# Mutating a minibinder against a pyridoxamine 5'-phosphate oxidase domain protein

A proline in a target loop marked this site, beside a helical surface of aromatic and aliphatic side chains edged with charged residues. The target was a pyridoxamine 5'-phosphate oxidase N-terminal domain-containing protein, and its partner an 85-residue minibinder. All structures and binding effects here were computed, not measured.

Target sequence: MSRRDQITMSEDEVLGFLDEERTLVCATQGPRGWPHLMPLWYVVRDGRVWAWTFAKSQKTKNLERDPRATIQVEAGEQYQELRGVMLETEVTLHRDVDAITELGIEIFQRYTPGVDGGALPDEVVAMVRQQASKRVGLEFVERRRATWDHRKLAAGVY

Starting binder: HRIELLKRKFEEFIEQYPDIAEILREFFEKFKDVTSLEEFLELVADVLADSDLSKKQRRQFMIFVAELIFAEEEAEEEEDEEEEQ

Co-folded model of the target and the binder:
């Protein structure tokens, strides 16, 4: 068993880590050959990462040219507590306003404590729909992953 | 840099929703010292846990939170205007 295998997260550990954390960094192919990096808030649907972003944003334009995006979520300050998930993905862009609104509702509920999975007031839903009309949904279809959880390291491994 | 943008959004919101003006003022005084997403979420949770909020006040605060969240993405868009066109 390689040292890499010793610190690899199981699927349940990945899902728990993604539920604990709040921000991913999304890397897309920039137009001048430089990677474009921007943070995004996200939700997980059936084990798959989803986000939304402005339709006019540079990351959306990059994805229209090349759907590949690497996304990463990480945590920890001390070496022994570092954790991370990196996904190499192909992004499916969603432009149906109804679908983007449902995604926006999920994001709002995730990032607003005390606003649980119950029905939101119609006025709040209408505001989310207005925001959705400016946006695209991002479905990150995973092709490959790398994960690490340094809390699994035995003394002397590093 | 963001504090000035957020202060303007905050003042606009107080004018739109006077029923929660005191709640928003107290929230902003704490929010400007926030250094992490976790601290932000704790402040939001504290407000929404207040059982003295009316149904209308709770709804208005939820709209404020959503607008605050989405304002950060609008600032991102302005920084992203560099484009191959």
């Amino acid at each position: 068993m390689s040292r890499r295998d010793q610190i690899t997260m199981s699927e349940d550990e990945v899902l728990g880590f993604l539920d604990e954390e709040r921000t991913l960094v999304c890397a897309t192919q920039g137009p001048r050959g430089w990677p474009h990096l921007m943070p995004l808030w996200y939700v997980v649907r059936d084990g798959r990462v989803w986000a939304w972003t402005f339709a006019k944003s540079q990351k959306t334009k990059n994805l229209e040219r090349d759907p590949r995006a690497t996304i990463q979520v990480e945590a920890g300050e001390q070496y022994q507590e570092l954790r991370g998930v990196m996904l190499e993905t192909e992004v499916t862009l969603h432009r149906d306003v109804d679908a983007i609104t449902e995604l926006g509702i999920e994001i709002f509920q995730r990032y607003t404590p005390g606003v649980d999975g119950g029905a939101l007031p119609d006025e709040v839903v209408a505001m989310v729909r207005q925001q959705a009309s400016k946006r695209v949904g991002l479905e990150f279809v995973e092709r490959r992953r790398a994960t690490w959880d340094h809390r699994k390291l035995a003394a002397g491994v590093y | 840099h963001r504090i000035e943008l957020l202060k303007r959004k905050f003042e606009e919101f107080i004018e739109q929703y006077p029923d929660i003006a005191e709640i928003l003022r107290e929230f902003f005084e704490k929010f400007k010292d926030v250094t992490s997403l976790e601290e932000f979420l704790e402040l939001v949770a504290d407000v929404l846990a207040d059982s003295d909020l009316s149904k209308k006040q709770r709804r208005q605060f939820m709209i404020f939170v959503a607008e605050l969240i989405f304002a950060e993405e609008e600032a991102e868009e302005e920084e992203d205007e560099e484009e191959e066109q």

The binder's helix 3 lay against that proline, target P113. Its helix 4 ran from target P121 and E123, past F108 and W52, to F54 and K59. Each mutant of the binder was built on and compared with the reference, the best design so far.

1. The first mutant combined E to A at position 42, A to G at position 45 and E to N at position 74. Computed binding went up sharply, and this became the reference. Binder position 42 had no stable contact either way, G45 only grazed target P113, and N74 stayed against target F54 without the old salt bridge to K134. Binder A66 and F70 newly reached target V124 and V128, respectively. Closer hydrophobic packing may explain the gain, but no single mutation can be credited.

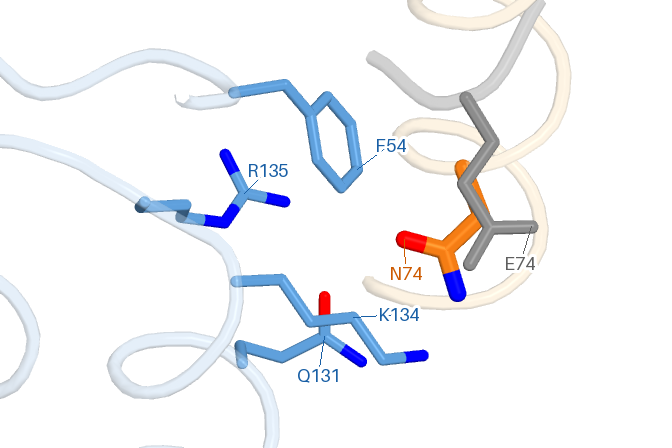
E to N at position 74, with the old side chain gray, the new one orange and target F54, Q131, K134 and R135 blue. The close-ups each come from a single predicted structure, whose polar contacts are dashed; the text counts only contacts that most of the models share.

2. L to Q at position 48, E to D at position 77 and E to V at position 83 had a strongly negative predicted effect. Binder Q48 lay closer against the target loop, but the shorter D77 lost target T53 and F54, and V83 gave up polar bonds to target R32 and Q58. The recently gained packing against target V124 and V128 also disappeared.

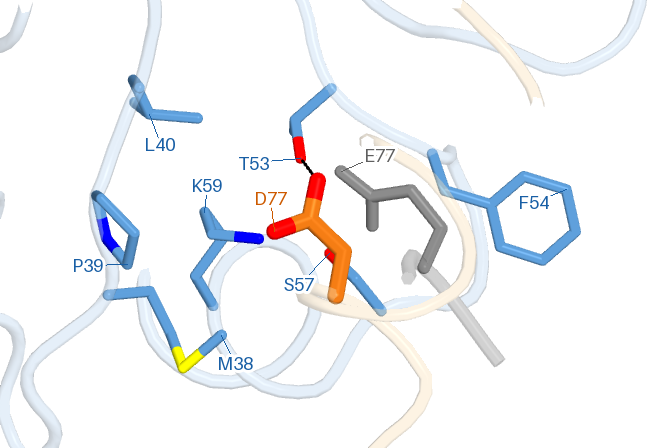
E to D at position 77, with target T53, F54, S57 and K59.

3. With L to G at position 41, computed binding was about level, so the leucine stayed. Removing the side chain cost packing against target Y111 and most of that against P113. New polar bonds from helix 4 to target W52, Q131 and K61 may have compensated.

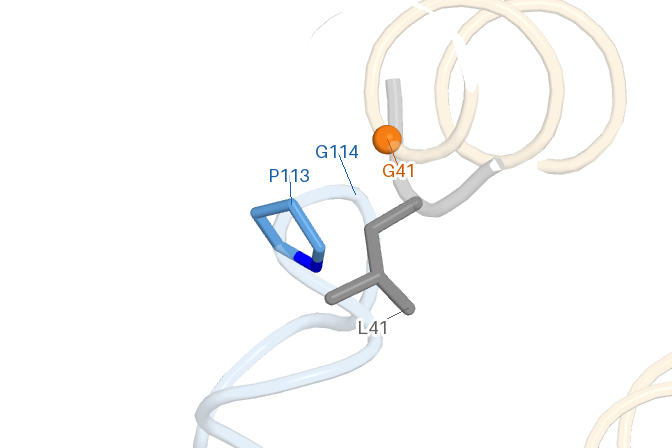
L to G at position 41 beside target P113 and G114, with the old binder laid onto the new pose.

4. N to T at position 74 and E to Q at position 82 sent computed binding down. Binder T74 exchanged packing against target F54 for a hydrogen bond to R135, and Q82 let go of target K61. Contacts with target V124 and V128 were again lost, perhaps outweighing the new bond.

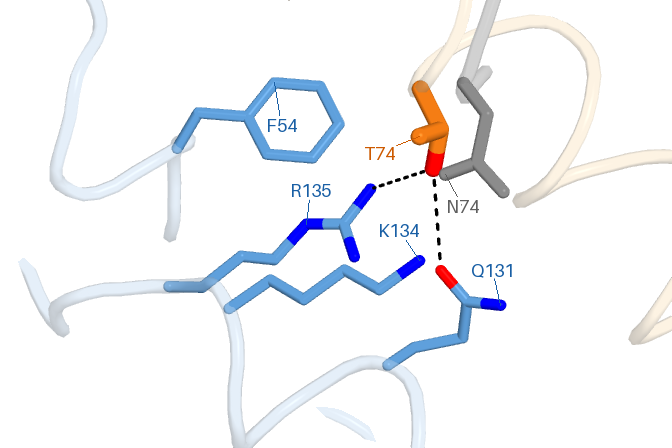
N to T at position 74, with target F54, Q131, K134 and R135.

5. For D to R at position 80, the predicted effect was positive, and the arginine was carried forward. Late in helix 4, the aspartate had engaged target H36, M38, Q58 and K59, whereas arginine kept only M38. Elsewhere, binder L41 moved from target Y111 to W41, and binder N74 gained a hydrogen bond to target Q131. The local contacts do not explain the gain, which may have arisen in these distant adjustments.

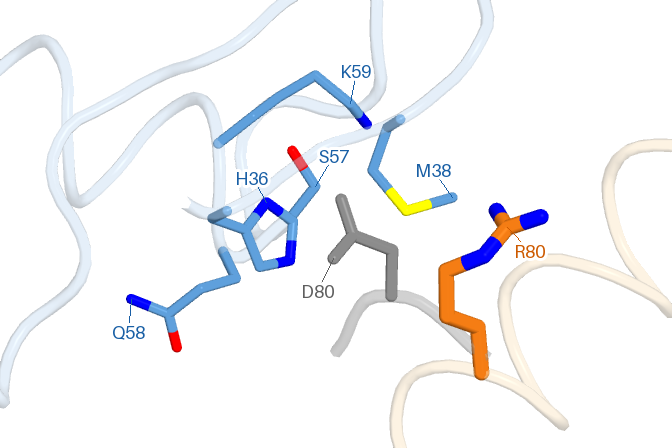
D to R at position 80, with target H36, M38, Q58 and K59.

6. Pairing L to A at position 48 with F to L at position 70 drove computed binding far down. Binder L48 had rested on target G114, and F70 on target M127, V128 and Q131. The mutant could not be placed reliably, possibly because both helices lost nonpolar bulk at once.

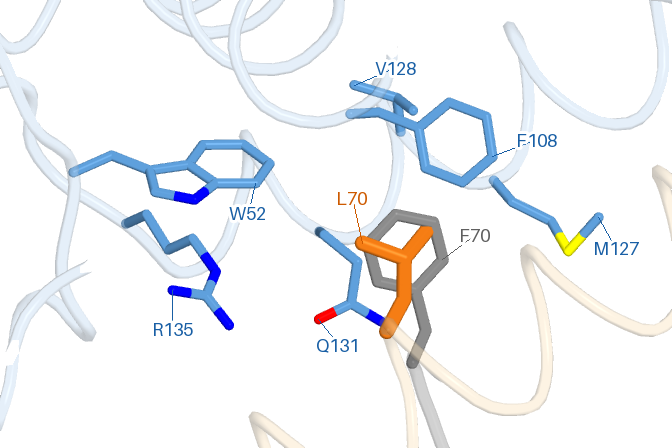
F to L at position 70, with target W52, M127, V128 and Q131.

7. N to R at position 74 came with E to R at position 77, and the predicted effect was strongly negative. Binder R74 lost target F54 and Q131, R77 only brushed F54, and the binder shifted. Long cationic side chains may be unwelcome near target K59, K134 and R135.

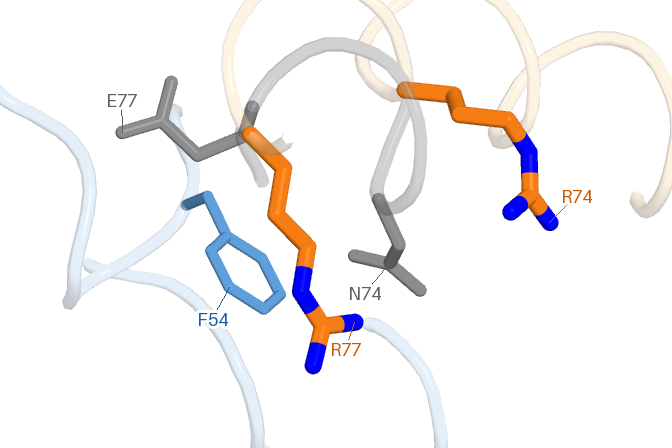
N to R at position 74 and E to R at position 77 beside target F54, with the old binder laid onto the new pose.

8. F to Y at position 70 left computed binding essentially unchanged, and the reference stood. Tyrosine met target M127, V128 and Q131 just as phenylalanine had, suggesting that the ring did the work and the hydroxyl added little.

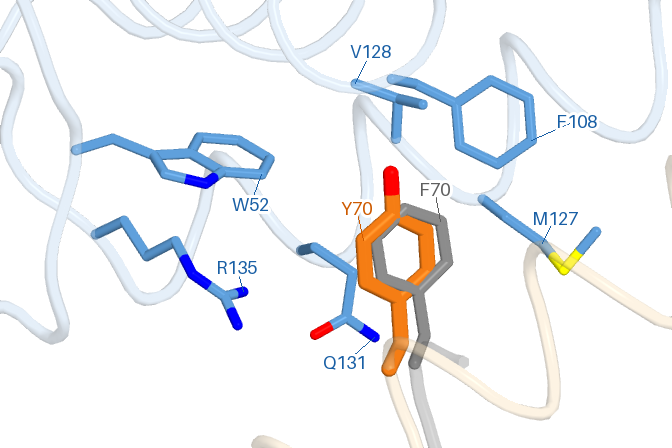
F to Y at position 70, with target M127, V128 and Q131.

9. After G to L at position 45 and E to Q at position 84, computed binding went down steeply. No dependable pose emerged. Binder G45 had skimmed target P113, so leucine may have crowded the loop. Binder E84 had only light contact with target H36 and Q58, although its mutation could also have contributed.

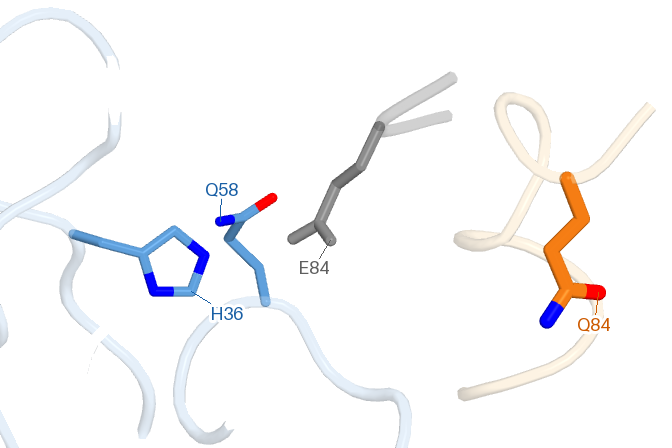
E to Q at position 84 near target H36 and Q58, with the mutant laid onto the earlier pose.

10. L to Y at position 48 and E to Y at position 72 had a positive predicted effect, and both entered the reference. Binder Y48 covered target P113 as well as G114, while position 72 remained without a lasting contact. Binder V44, M62 and F70 also picked up target P113, F108 and W52, respectively. Aromatic rings stack well on proline, making Y48 a plausible cause, though it was not tested alone.

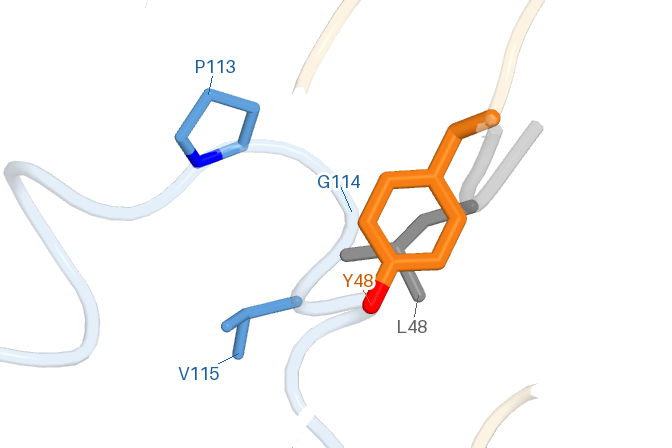
L to Y at position 48, with target P113, G114 and V115.

11. This mutant carried R to A at position 59, I to V at position 63 and F to Y at position 70. Computed binding went far down. Binder A59 could not keep the salt bridge to target E123, V63 lost target M127, and Y70 lost target M127 and V128. Since that tyrosine had been tolerated alone, the other mutations or the combination were probably responsible.

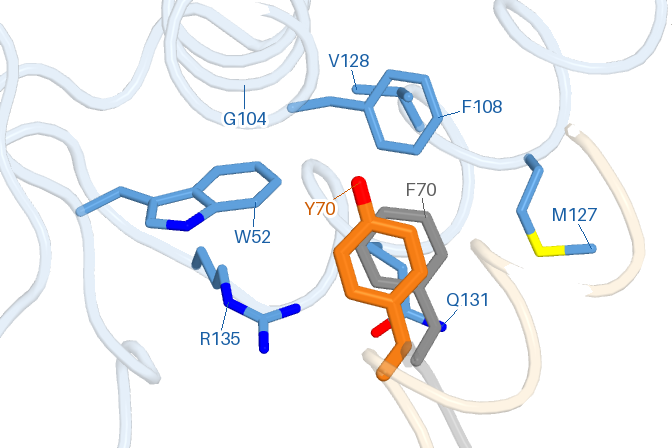
F to Y at position 70, with target W52, M127, V128 and Q131.

12. The predicted effect of M to Y at position 62 with F to H at position 70 was severely negative. The binder's placement became uncertain. Its flexible M62 had fitted among target F108, V115 and P121, where a rigid ring might not. Histidine, smaller and more polar than phenylalanine, may also have suited target W52, M127 and V128 poorly.

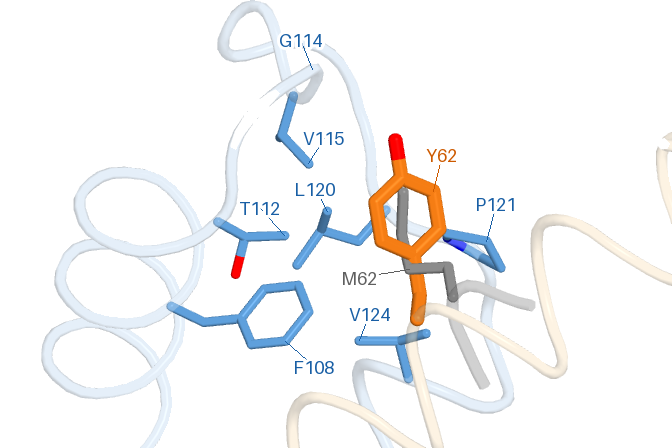
M to Y at position 62, with target F108, V115 and P121.

13. I to F at position 69 brought computed binding down. Isoleucine had scarcely reached target F108 and T112, whereas the ring settled against W41 and F108. Binder M62 meanwhile lost target F108, so the added bulk may have displaced more useful packing.

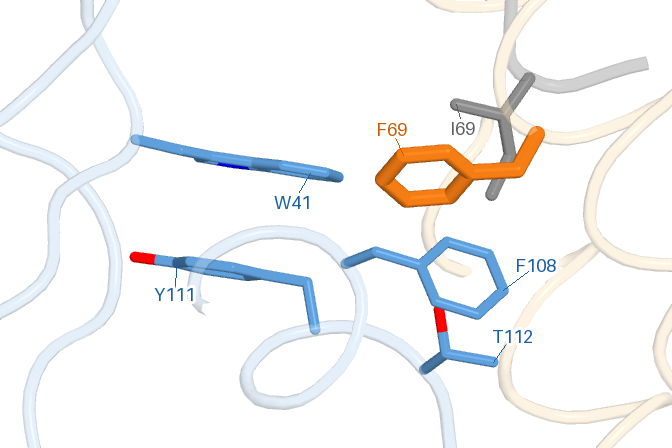
I to F at position 69, with target W41, F108, Y111 and T112.

14. F to L at position 70 and R to K at position 80 produced a large negative predicted effect. Binder L70 held target M127 and Q131 but lost W52 and V128. Binder K80 kept target M38 but sat near the like charge of K59. Reduced packing and repulsion could each have contributed.

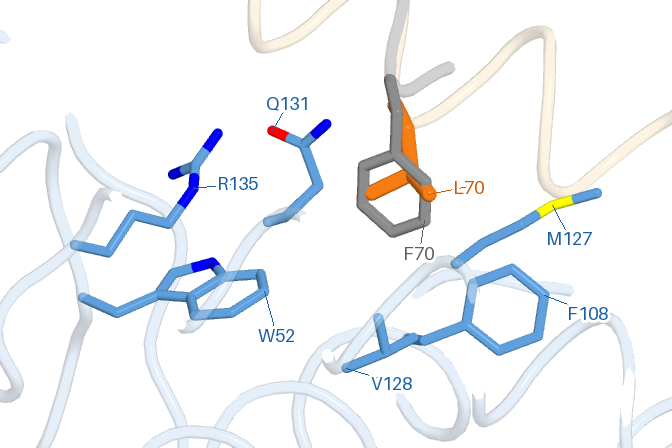
F to L at position 70, with target W52, M127, V128 and Q131.

15. With R to L at position 59 and I to Y at position 69, computed binding went down. Binder L59 retained target P121 but forfeited the salt bridge to E123. Binder Y69 behaved like the earlier phenylalanine, meeting target W41 and F108 while binder M62 lost its hold on the latter.

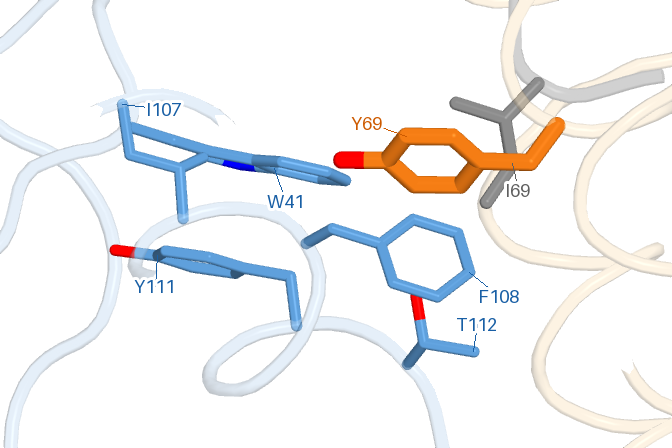
I to Y at position 69, with target W41, F108, Y111 and T112.

16. L to M at position 37, V to L at position 44 and M to I at position 62 had a roughly neutral predicted effect and were not kept. Binder M37 left target W41, L44 loosened from target P113, and I62 kept target F108 and P121 but not V115. New packing of binder V65 and F70 against target T112 and F108 may have balanced these losses.

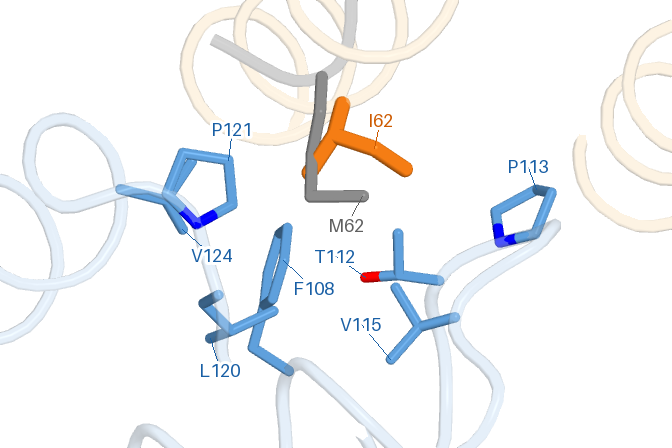
M to I at position 62, with target F108, V115 and P121.

The best design was mutant 10, with computed binding far above that of the start. It carried the new residues A42, G45, Y48, Y72, N74 and R80.

Final binder: HRIELLKRKFEEFIEQYPDIAEILREFFEKFKDVTSLEEFLALVGDVYADSDLSKKQRRQFMIFVAELIFAYENAEEEEREEEEQ

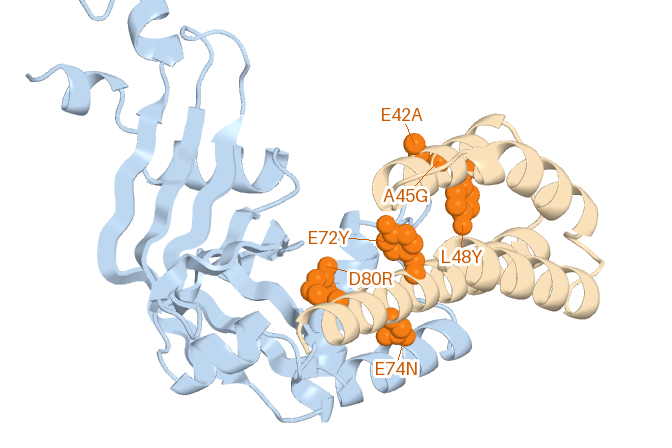
The final complex, with the target pale blue, the binder pale orange and side chains that differ from the start as orange spheres.

On the binder's helix 3, the predictions favored a small residue at position 45 and tyrosine at 48 against target P113, though neither was tested alone. The side chain at binder position 41 appeared dispensable. On helix 4, they favored an aromatic ring at 70, preferably kept as phenylalanine, among target W52, M127, V128 and Q131, and methionine or isoleucine at 62 against target F108 and P121. Binder I63 and A66 completed this nonpolar core.

Around it, the favored design paired binder R59 with target E123 and binder E73 with target R135, set binder N74 and E77 against target F54, and laid binder R80 on target M38. The predictions argued against an aromatic ring at binder position 69. On the weaker evidence of combined mutations, they also disfavored bulk at 45, loss of arginine at 59, tyrosine at 62, leucine or histidine at 70, arginines at 74 and 77, and lysine at 80.